Scientist: The target is a RelE/StbE family type II toxin-antitoxin mRNA interferase toxin from the Parcubacteria group.

Target sequence: MGRLVSVIYTRKARKDLQKIDRTISKRIVETIKRYTEEDPLKNAKQLKEPFEGLYRYRIGDYRAIFGYNDSGKIIIITIITIKHRRKVYKN

Starting nanobody, numbered sequentially: QVQLVESGGGSVQAGGSLRLSCAASGYTDSILAMGWFRQAPGKEREGVAALTIATGNTYYADSVKGRFTVSLDNAKNTVYLQMNSLKPEDTALYYCAALAVVRGPGGGYYEEIYWGQGTQVTVSA

Folding the sequences together gives this model.
């Protein structure tokens, strides 16, 4: 039996989603749900020191930064921000 | 641009306490989390504690859980590290760090970490 996984969106993350096209934002939320149901850290990349307690998902052209808390019986995923990924263009 | 100014380092005997402060200025609205990092001589740098601004949620390295507390004064954009029950192995240069998501020249966003200058904590046996 897997543990309960709870996904919480911060006010900042909710505001970020409101700025994104509705169809895209729904896909982002659905993708996050799927990732967290499988194995929350499988599709994640850990942020660099000293913020190793934070992780990110890549979802198409977007990046979601989240916190991970494992109390043993429940895993809490807190989505902090969702932003368009950095694009690298050279002149 | 984010600027960080630390204070509160010093020398104490084992079992003692110190409180570090880190005041942030500049583009502080871009900051997602603030935290503390330390490096002892001959050791790799390690994250100590961090606090997520939007939620107040905290993270602690296992080596400091129960002894250190990170907190935030939102009105002053200042993060604190209360260090209790200090041990000689806590001796290190402590850095304040701020994690920000900033917009790059091409219009995308990336993570940037801003660092303070560091403050020395020395714990004698």
């Amino acid at each position: 039996m897997g543990r309960l996984v709870s996904v919480i969106y911060t006010r900042k993350a909710r505001k970020d989603l409101q700025k994104i096209d509705r169809t895209i934002s729904k896909r982002i939320v659905e993708t996050i749900k799927r990732y967290t149901e499988e194995d929350p850290l499988k599709n994640a990349k850990q942020l660099k020191e000293p913020f190793e307690g934070l992780y990110r998902y890549r979802i198409g052209d977007y990046r979601a930064i989240f916190g991970y808390n494992d109390s043993g019986k429940i895993i809490i995923i807190t989505i902090i921000t969702i932003k368009h990924r950095r694009k690298v263009y050279k002149n | 641009q984010v600027q960080l100014v630390e204070s509160g380092g010093g020398s104490v005997q084992a079992g003692g306490s110190l409180r570090l402060s880190c005041a942030a200025s500049g583009y502080t609205d871009s900051i997602l989390a603030m935290g503390w990092f330390r490096q002892a001589p001959g050791k790799e740098r390690e994250g100590v504690a961090a606090l997520t601004i939007a939620t107040g949620n905290t993270y602690y390295a296992d080596s400091v859980k129960g002894r250190f507390t990170v907190s935030l004064d939102n009105a002053k954009n200042t993060v604190y590290l209360q260090m209790n029950s200090l041990k000689p192995e806590d001796t290190a240069l402590y850095y304040c760090a701020a994690l920000a998501v900033v917009r790059g020249p091409g219009g995308g966003y990336y993570e940037e970490i801003y660092w303070g200058q560091g403050t020395q904590v020395t714990v004698s046996a």

All structures and changes in binding here are predictions, not measurements.

What does G108->V/Y109->M do in the binder's CDR3?

Colleague: G108 grazes target H84 and R86, while Y109 lies against target K83 and pairs its backbone with those of H84 and R86. Predicted binding is greatly reduced, and no reliable pose emerges. The loop may need glycine's flexibility, tyrosine's ring, or both.

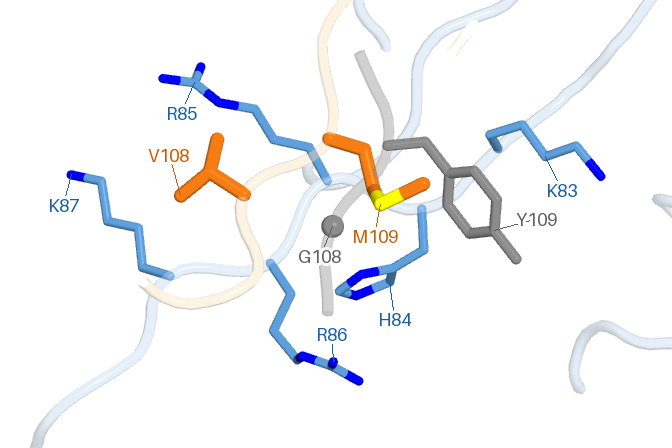
G108->V/Y109->M near target K83, H84 and R86, with old side chains gray, new ones orange and target residues blue. Each close-up shows one of several predicted models, with close polar atoms joined by dashes; a bond that most other predictions lack is treated as absent in the text.

Scientist: A54 in CDR2 only brushes target T10. What about A54->F?

Colleague: It ranks worse than the starting design, and its placement is uncertain. A phenyl ring may need more room than this edge of the site offers.

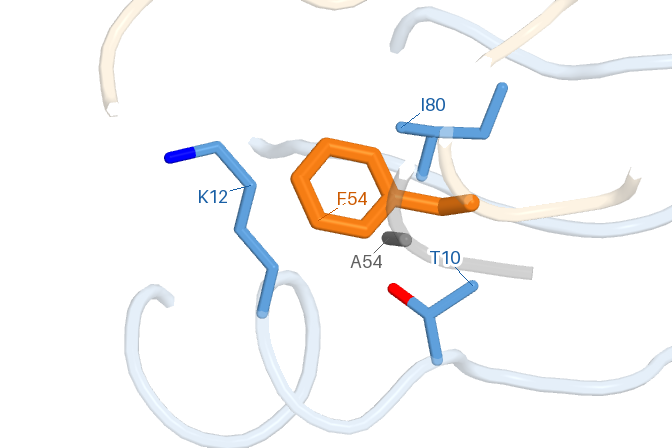
A54->F with target T10, K12 and I80.

Scientist: And L32->Y, where CDR1 rests against target K12 and I65?

Colleague: Predicted binding is much weaker, with no dependable pose. Tyrosine's rigid ring and polar tip probably fit poorly where leucine meets a hydrophobic side chain and a lysine's carbon stem.

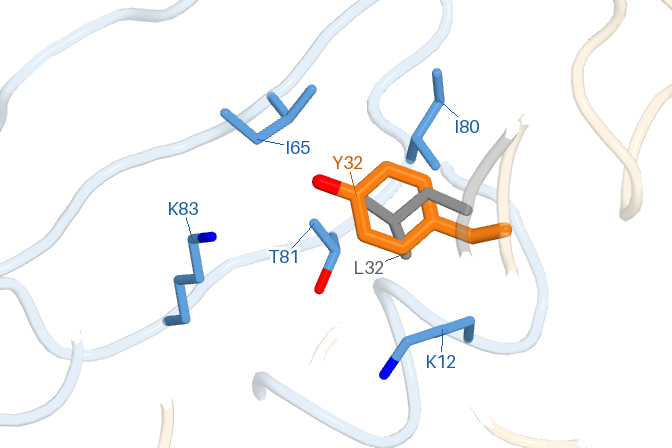
L32->Y with target K12, I65 and T81.

Scientist: L32->V/Y59->G shortens that leucine and removes a CDR2 tyrosine with no lasting target contact. How does it fare?

Colleague: It ranks far worse, and the complex is unsettled. Valine may fall short of target K12 and I65, though glycine could also loosen the binder's strand.

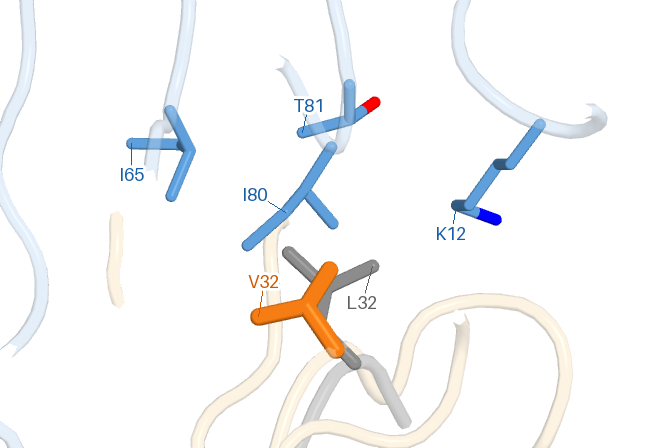
L32->V with target K12, I65, I80 and T81.

Scientist: What if the glycine beside target H84 and R86 changes alone, as G108->H?

Colleague: That is predicted to weaken binding. No clear pose shows why, but a side chain here may crowd the target or restrict the bend of CDR3.

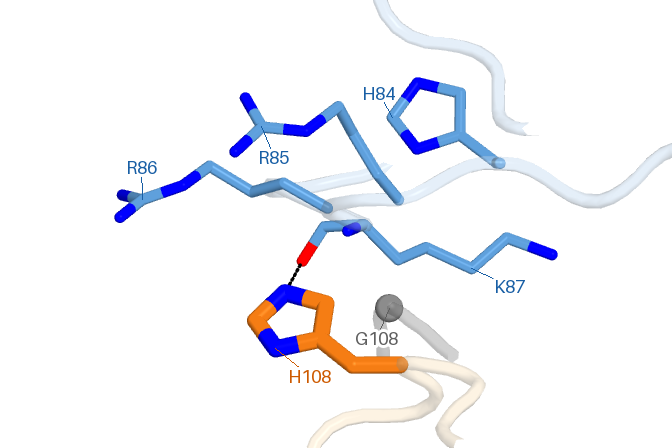
G108->H with target H84, R85, R86 and K87.

Scientist: How about G108->D/E111->D?

Colleague: Besides that glycine, this changes CDR3's E111, which forms salt bridges with target R56 and R63 and leans on R63 and I65. The mutant is inferior by the score and cannot be placed reliably. Aspartate keeps the charge but may not reach the arginines, although losing glycine could explain the result too.

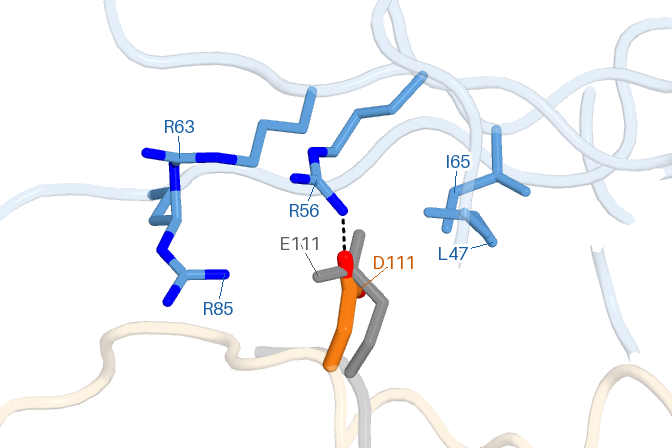
E111->D with target R56, R63 and I65.

Scientist: Neither Y59 in CDR2 nor G106 in CDR3 touches the target consistently. What does Y59->N/G106->Q do?

Colleague: Predicted binding is greatly improved, and this becomes the running best. N59 hydrogen-bonds to the backbone of target P50, while Q106 skims target K87 and Y89. A compact amide plausibly suits the exposed backbone of the P50 loop, but either mutation could be responsible.

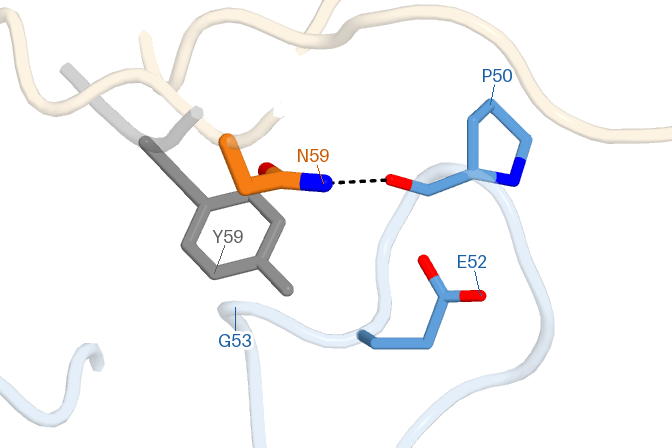
Y59->N with target P50, E52 and G53.

Scientist: On that background, what about N57->R? This CDR2 asparagine just reaches target N69.

Colleague: It ranks worse than the running best. The arginine lies against N69 and hydrogen-bonds to it, so the contacts do not explain the loss.

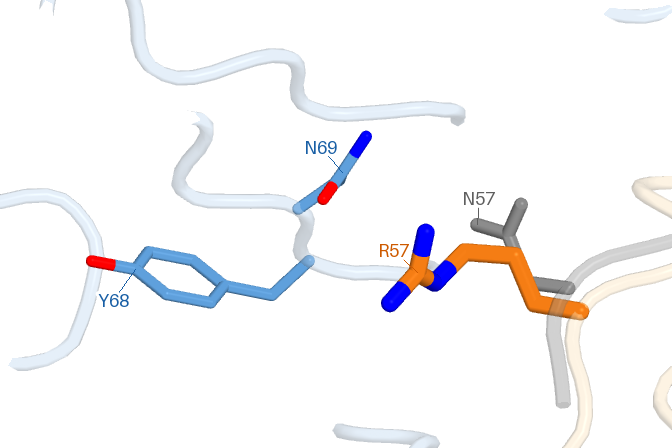
N57->R with target Y68 and N69.

Scientist: And I31->L/L99->V?

Colleague: I31 in CDR1 has no regular partner on the target, whereas L99 in CDR3 sits against target L47 and F51. Predicted binding is sharply reduced, leaving no trustworthy pose. The shorter valine may leave that hydrophobic patch poorly covered, though the CDR1 mutation may contribute.

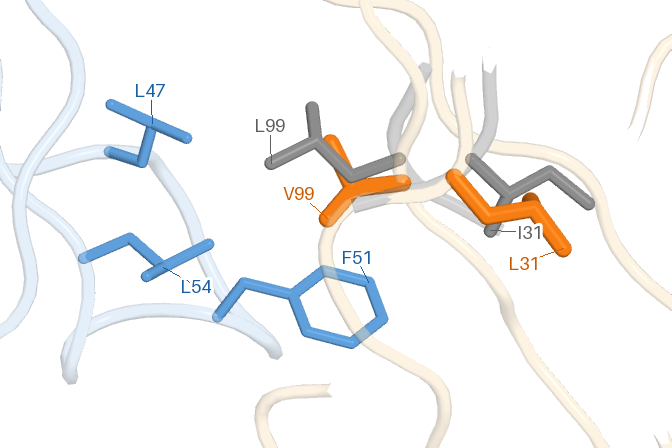
I31->L/L99->V with target L47, F51 and L54.

Scientist: What happens with L99->F alone, at the same patch?

Colleague: It is predicted to strengthen binding and joins the running best. F99 keeps target L47 and F51 and adds L54, although binder E111 loses its contact with target I65. The larger ring probably fills this nonpolar surface more completely.

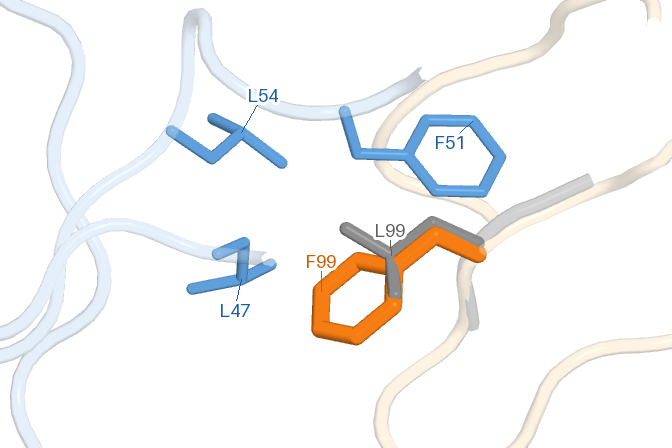
L99->F with target L47, F51 and L54.

Scientist: G35 in CDR1 lightly touches target F51, and Y109 runs along target K83, H84 and R86. What about G35->S/Y109->F?

Colleague: That mutant ranks far worse. S35 contacts target P50 and F51, and F109 keeps K83 and H84 but loses the backbone bond to R86. Binder A50 also parts from F51, and binder N59 loses hydrogen bonds to target P50 and E52. Serine may displace that target loop, but the missing tyrosine hydroxyl could matter as well.

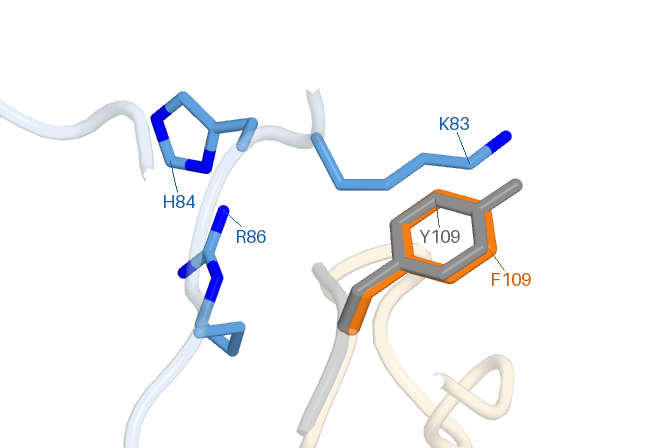
Y109->F with target K83, H84 and R86.

Scientist: F99 covers target L47, F51 and L54, and nearby V101 meets target K83. What does F99->Y/V101->L give?

Colleague: Predicted binding is essentially unchanged, so the running best stays. Y99 keeps the same partners, and L101 adds target I65. Binder Y109 gains a backbone hydrogen bond to target R63, and E111 settles against target R56, but binder D29 and L32 both lose target K12. The gains and losses may cancel.

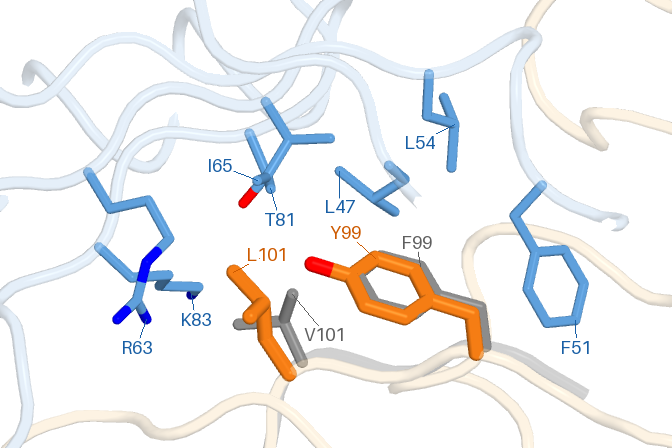
F99->Y/V101->L with target L47, F51, L54, I65 and K83.

Scientist: What about E111->Q/I113->P in CDR3?

Colleague: E111 pairs its charge with target R56, and I113 lies against target F51 in the starting design. Predicted binding is far weaker, with no well-defined pose. Glutamine cannot form the salt bridge, and proline may distort the base of the loop; either could be costly.

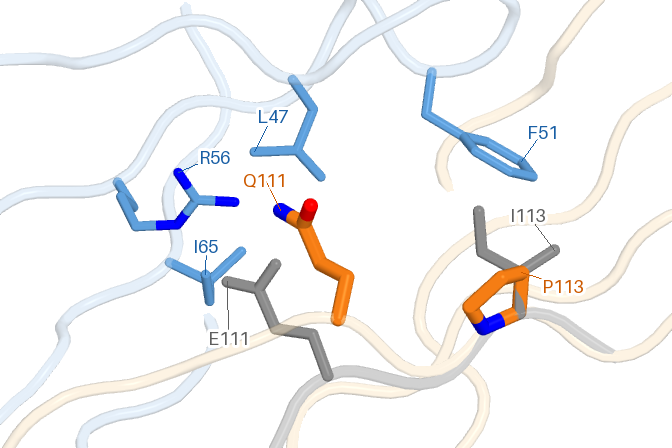
E111->Q/I113->P overlaid on the earlier design's pose, with target F51, R56 and I65.

Scientist: Y109 holds target H84 and R86 through its backbone and also touches K83. What does Y109->A do?

Colleague: Predicted binding is reduced. Alanine retains all those partners, so the contacts offer no clear explanation. Perhaps the ring covers more of K83 or steadies CDR3.

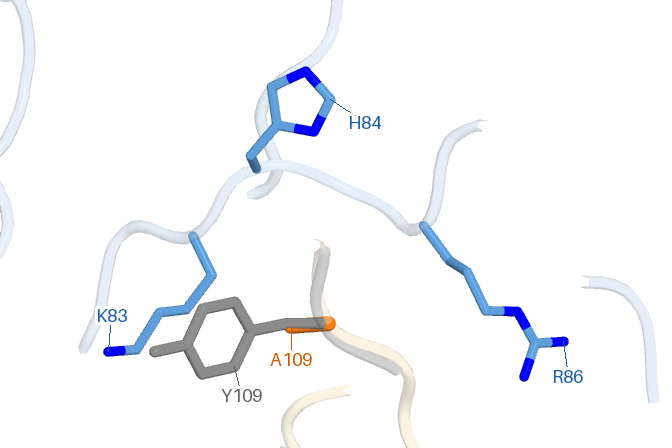
Y109->A with target K83, H84 and R86.

Scientist: And A50->V/V101->I? A50 in CDR2 nestles against target P50 and F51, and V101 against target K83.

Colleague: It is far inferior by the score, and its position on the target is uncertain. Since leucine at 101 is tolerated alongside Y99, crowding at binder position 50 seems the likelier cause, though neither mutation is isolated.

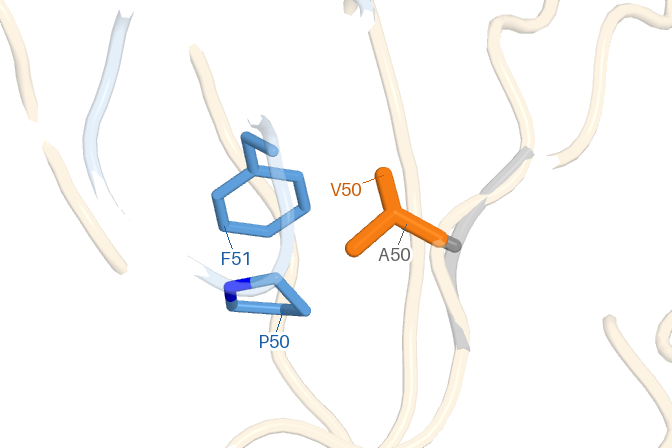
A50->V overlaid on the earlier design's pose, with target P50 and F51.

Scientist: V101->L/Y109->R changes CDR3 residues that both touch target K83. What follows?

Colleague: Predicted binding is greatly reduced, without a reliable pose. Arginine may be repelled by target K83 and R86, on top of the cost of losing tyrosine. An effect of L101 cannot be excluded.

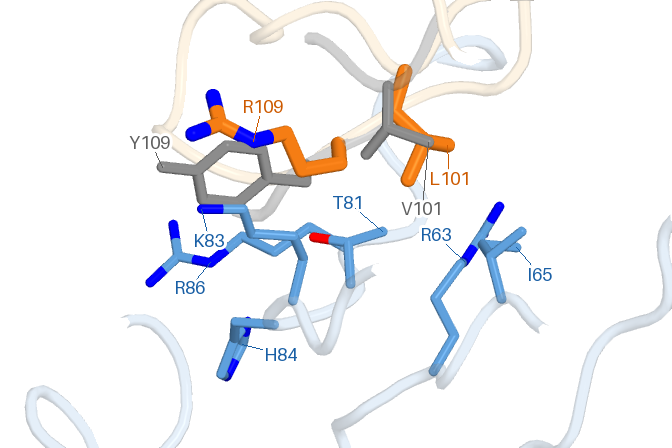
V101->L/Y109->R with target R63, K83, H84 and R86.

Scientist: What about N57->R/E112->K? N57 grazes target N69, and E112 in CDR3 has no persistent target contact.

Colleague: The pair ranks better and becomes the running best. R57 rests on target G53 and hydrogen-bonds to Y55 and the backbone of Y68, while K112 finds no steady partner. Binder N59 trades its bond to the target's P50 backbone for one to G53 and leans on E52. Framework F37 shifts from target E49 to F51, and binder G47 loses its backbone bond to E49.

Since N57->R alone ranks worse on the earlier background, the benefit may depend on F99 or K112 allowing this arrangement, or come from K112 itself.

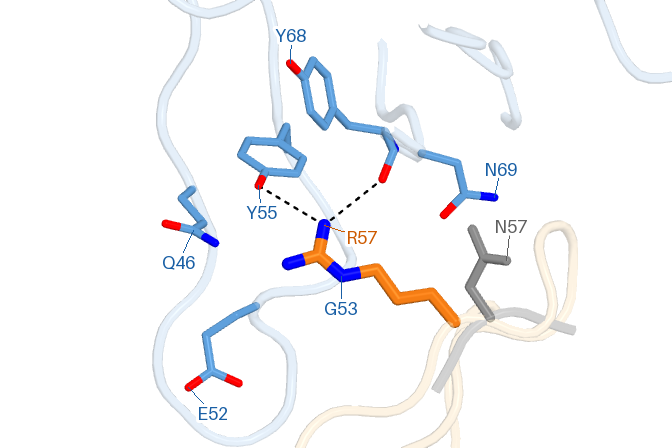
N57->R with target G53, Y55, Y68 and N69.

Scientist: And Y109->D/E111->Y, changing the tyrosine along target K83, H84 and R86 and the glutamate bridging target R56 and R63?

Colleague: It is predicted to weaken binding greatly, and no convincing pose remains. Losing the ring at 109 and the charge at 111 probably costs more than a relocated acid can recover.

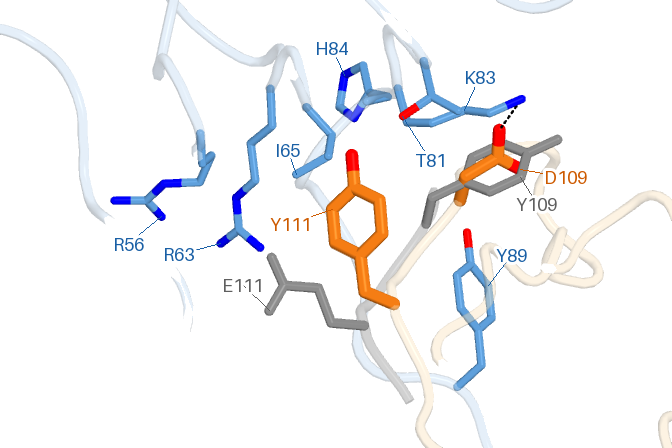
Y109->D/E111->Y with target R56, R63, K83 and H84.

Scientist: Which design is best overall?

Colleague: The one carrying N57->R/Y59->N/L99->F/G106->Q/E112->K. It ranks far better than the start, and its interface is confidently modelled.

Its sequence: QVQLVESGGGSVQAGGSLRLSCAASGYTDSILAMGWFRQAPGKEREGVAALTIATGRTNYADSVKGRFTVSLDNAKNTVYLQMNSLKPEDTALYYCAAFAVVRGPQGGYYEKIYWGQGTQVTVSA

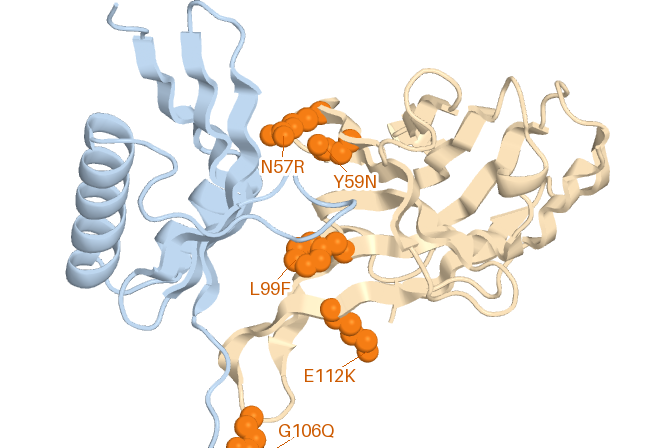
The whole final complex, with the target pale blue, the binder pale orange and side chains that differ from the start as orange spheres.

Scientist: What does this target want from a binder?

Colleague: The predictions favor an aromatic ring at binder position 99, covering target L47, F51 and L54, with small residues at 35 and 50 leaving room for the target's P50 and F51. Beside that patch they favor hydrogen bonding from binder N59 and, depending on context, R57, though these rank better only in pairs with Q106 and K112 respectively.

Toward the target's basic side, they favor glutamate at 111 for R56 and R63, and tyrosine at 109 against K83, its backbone paired with H84 and R86. They also favor keeping binder G108 flexible and L32 against target I65.

They suggest avoiding bulk at binder positions 50 and 54, a different size at 32, shorter side chains at 99 and 111, and loss of the ring at 109 or the acid at 111, although several of these cautions rest on paired mutations.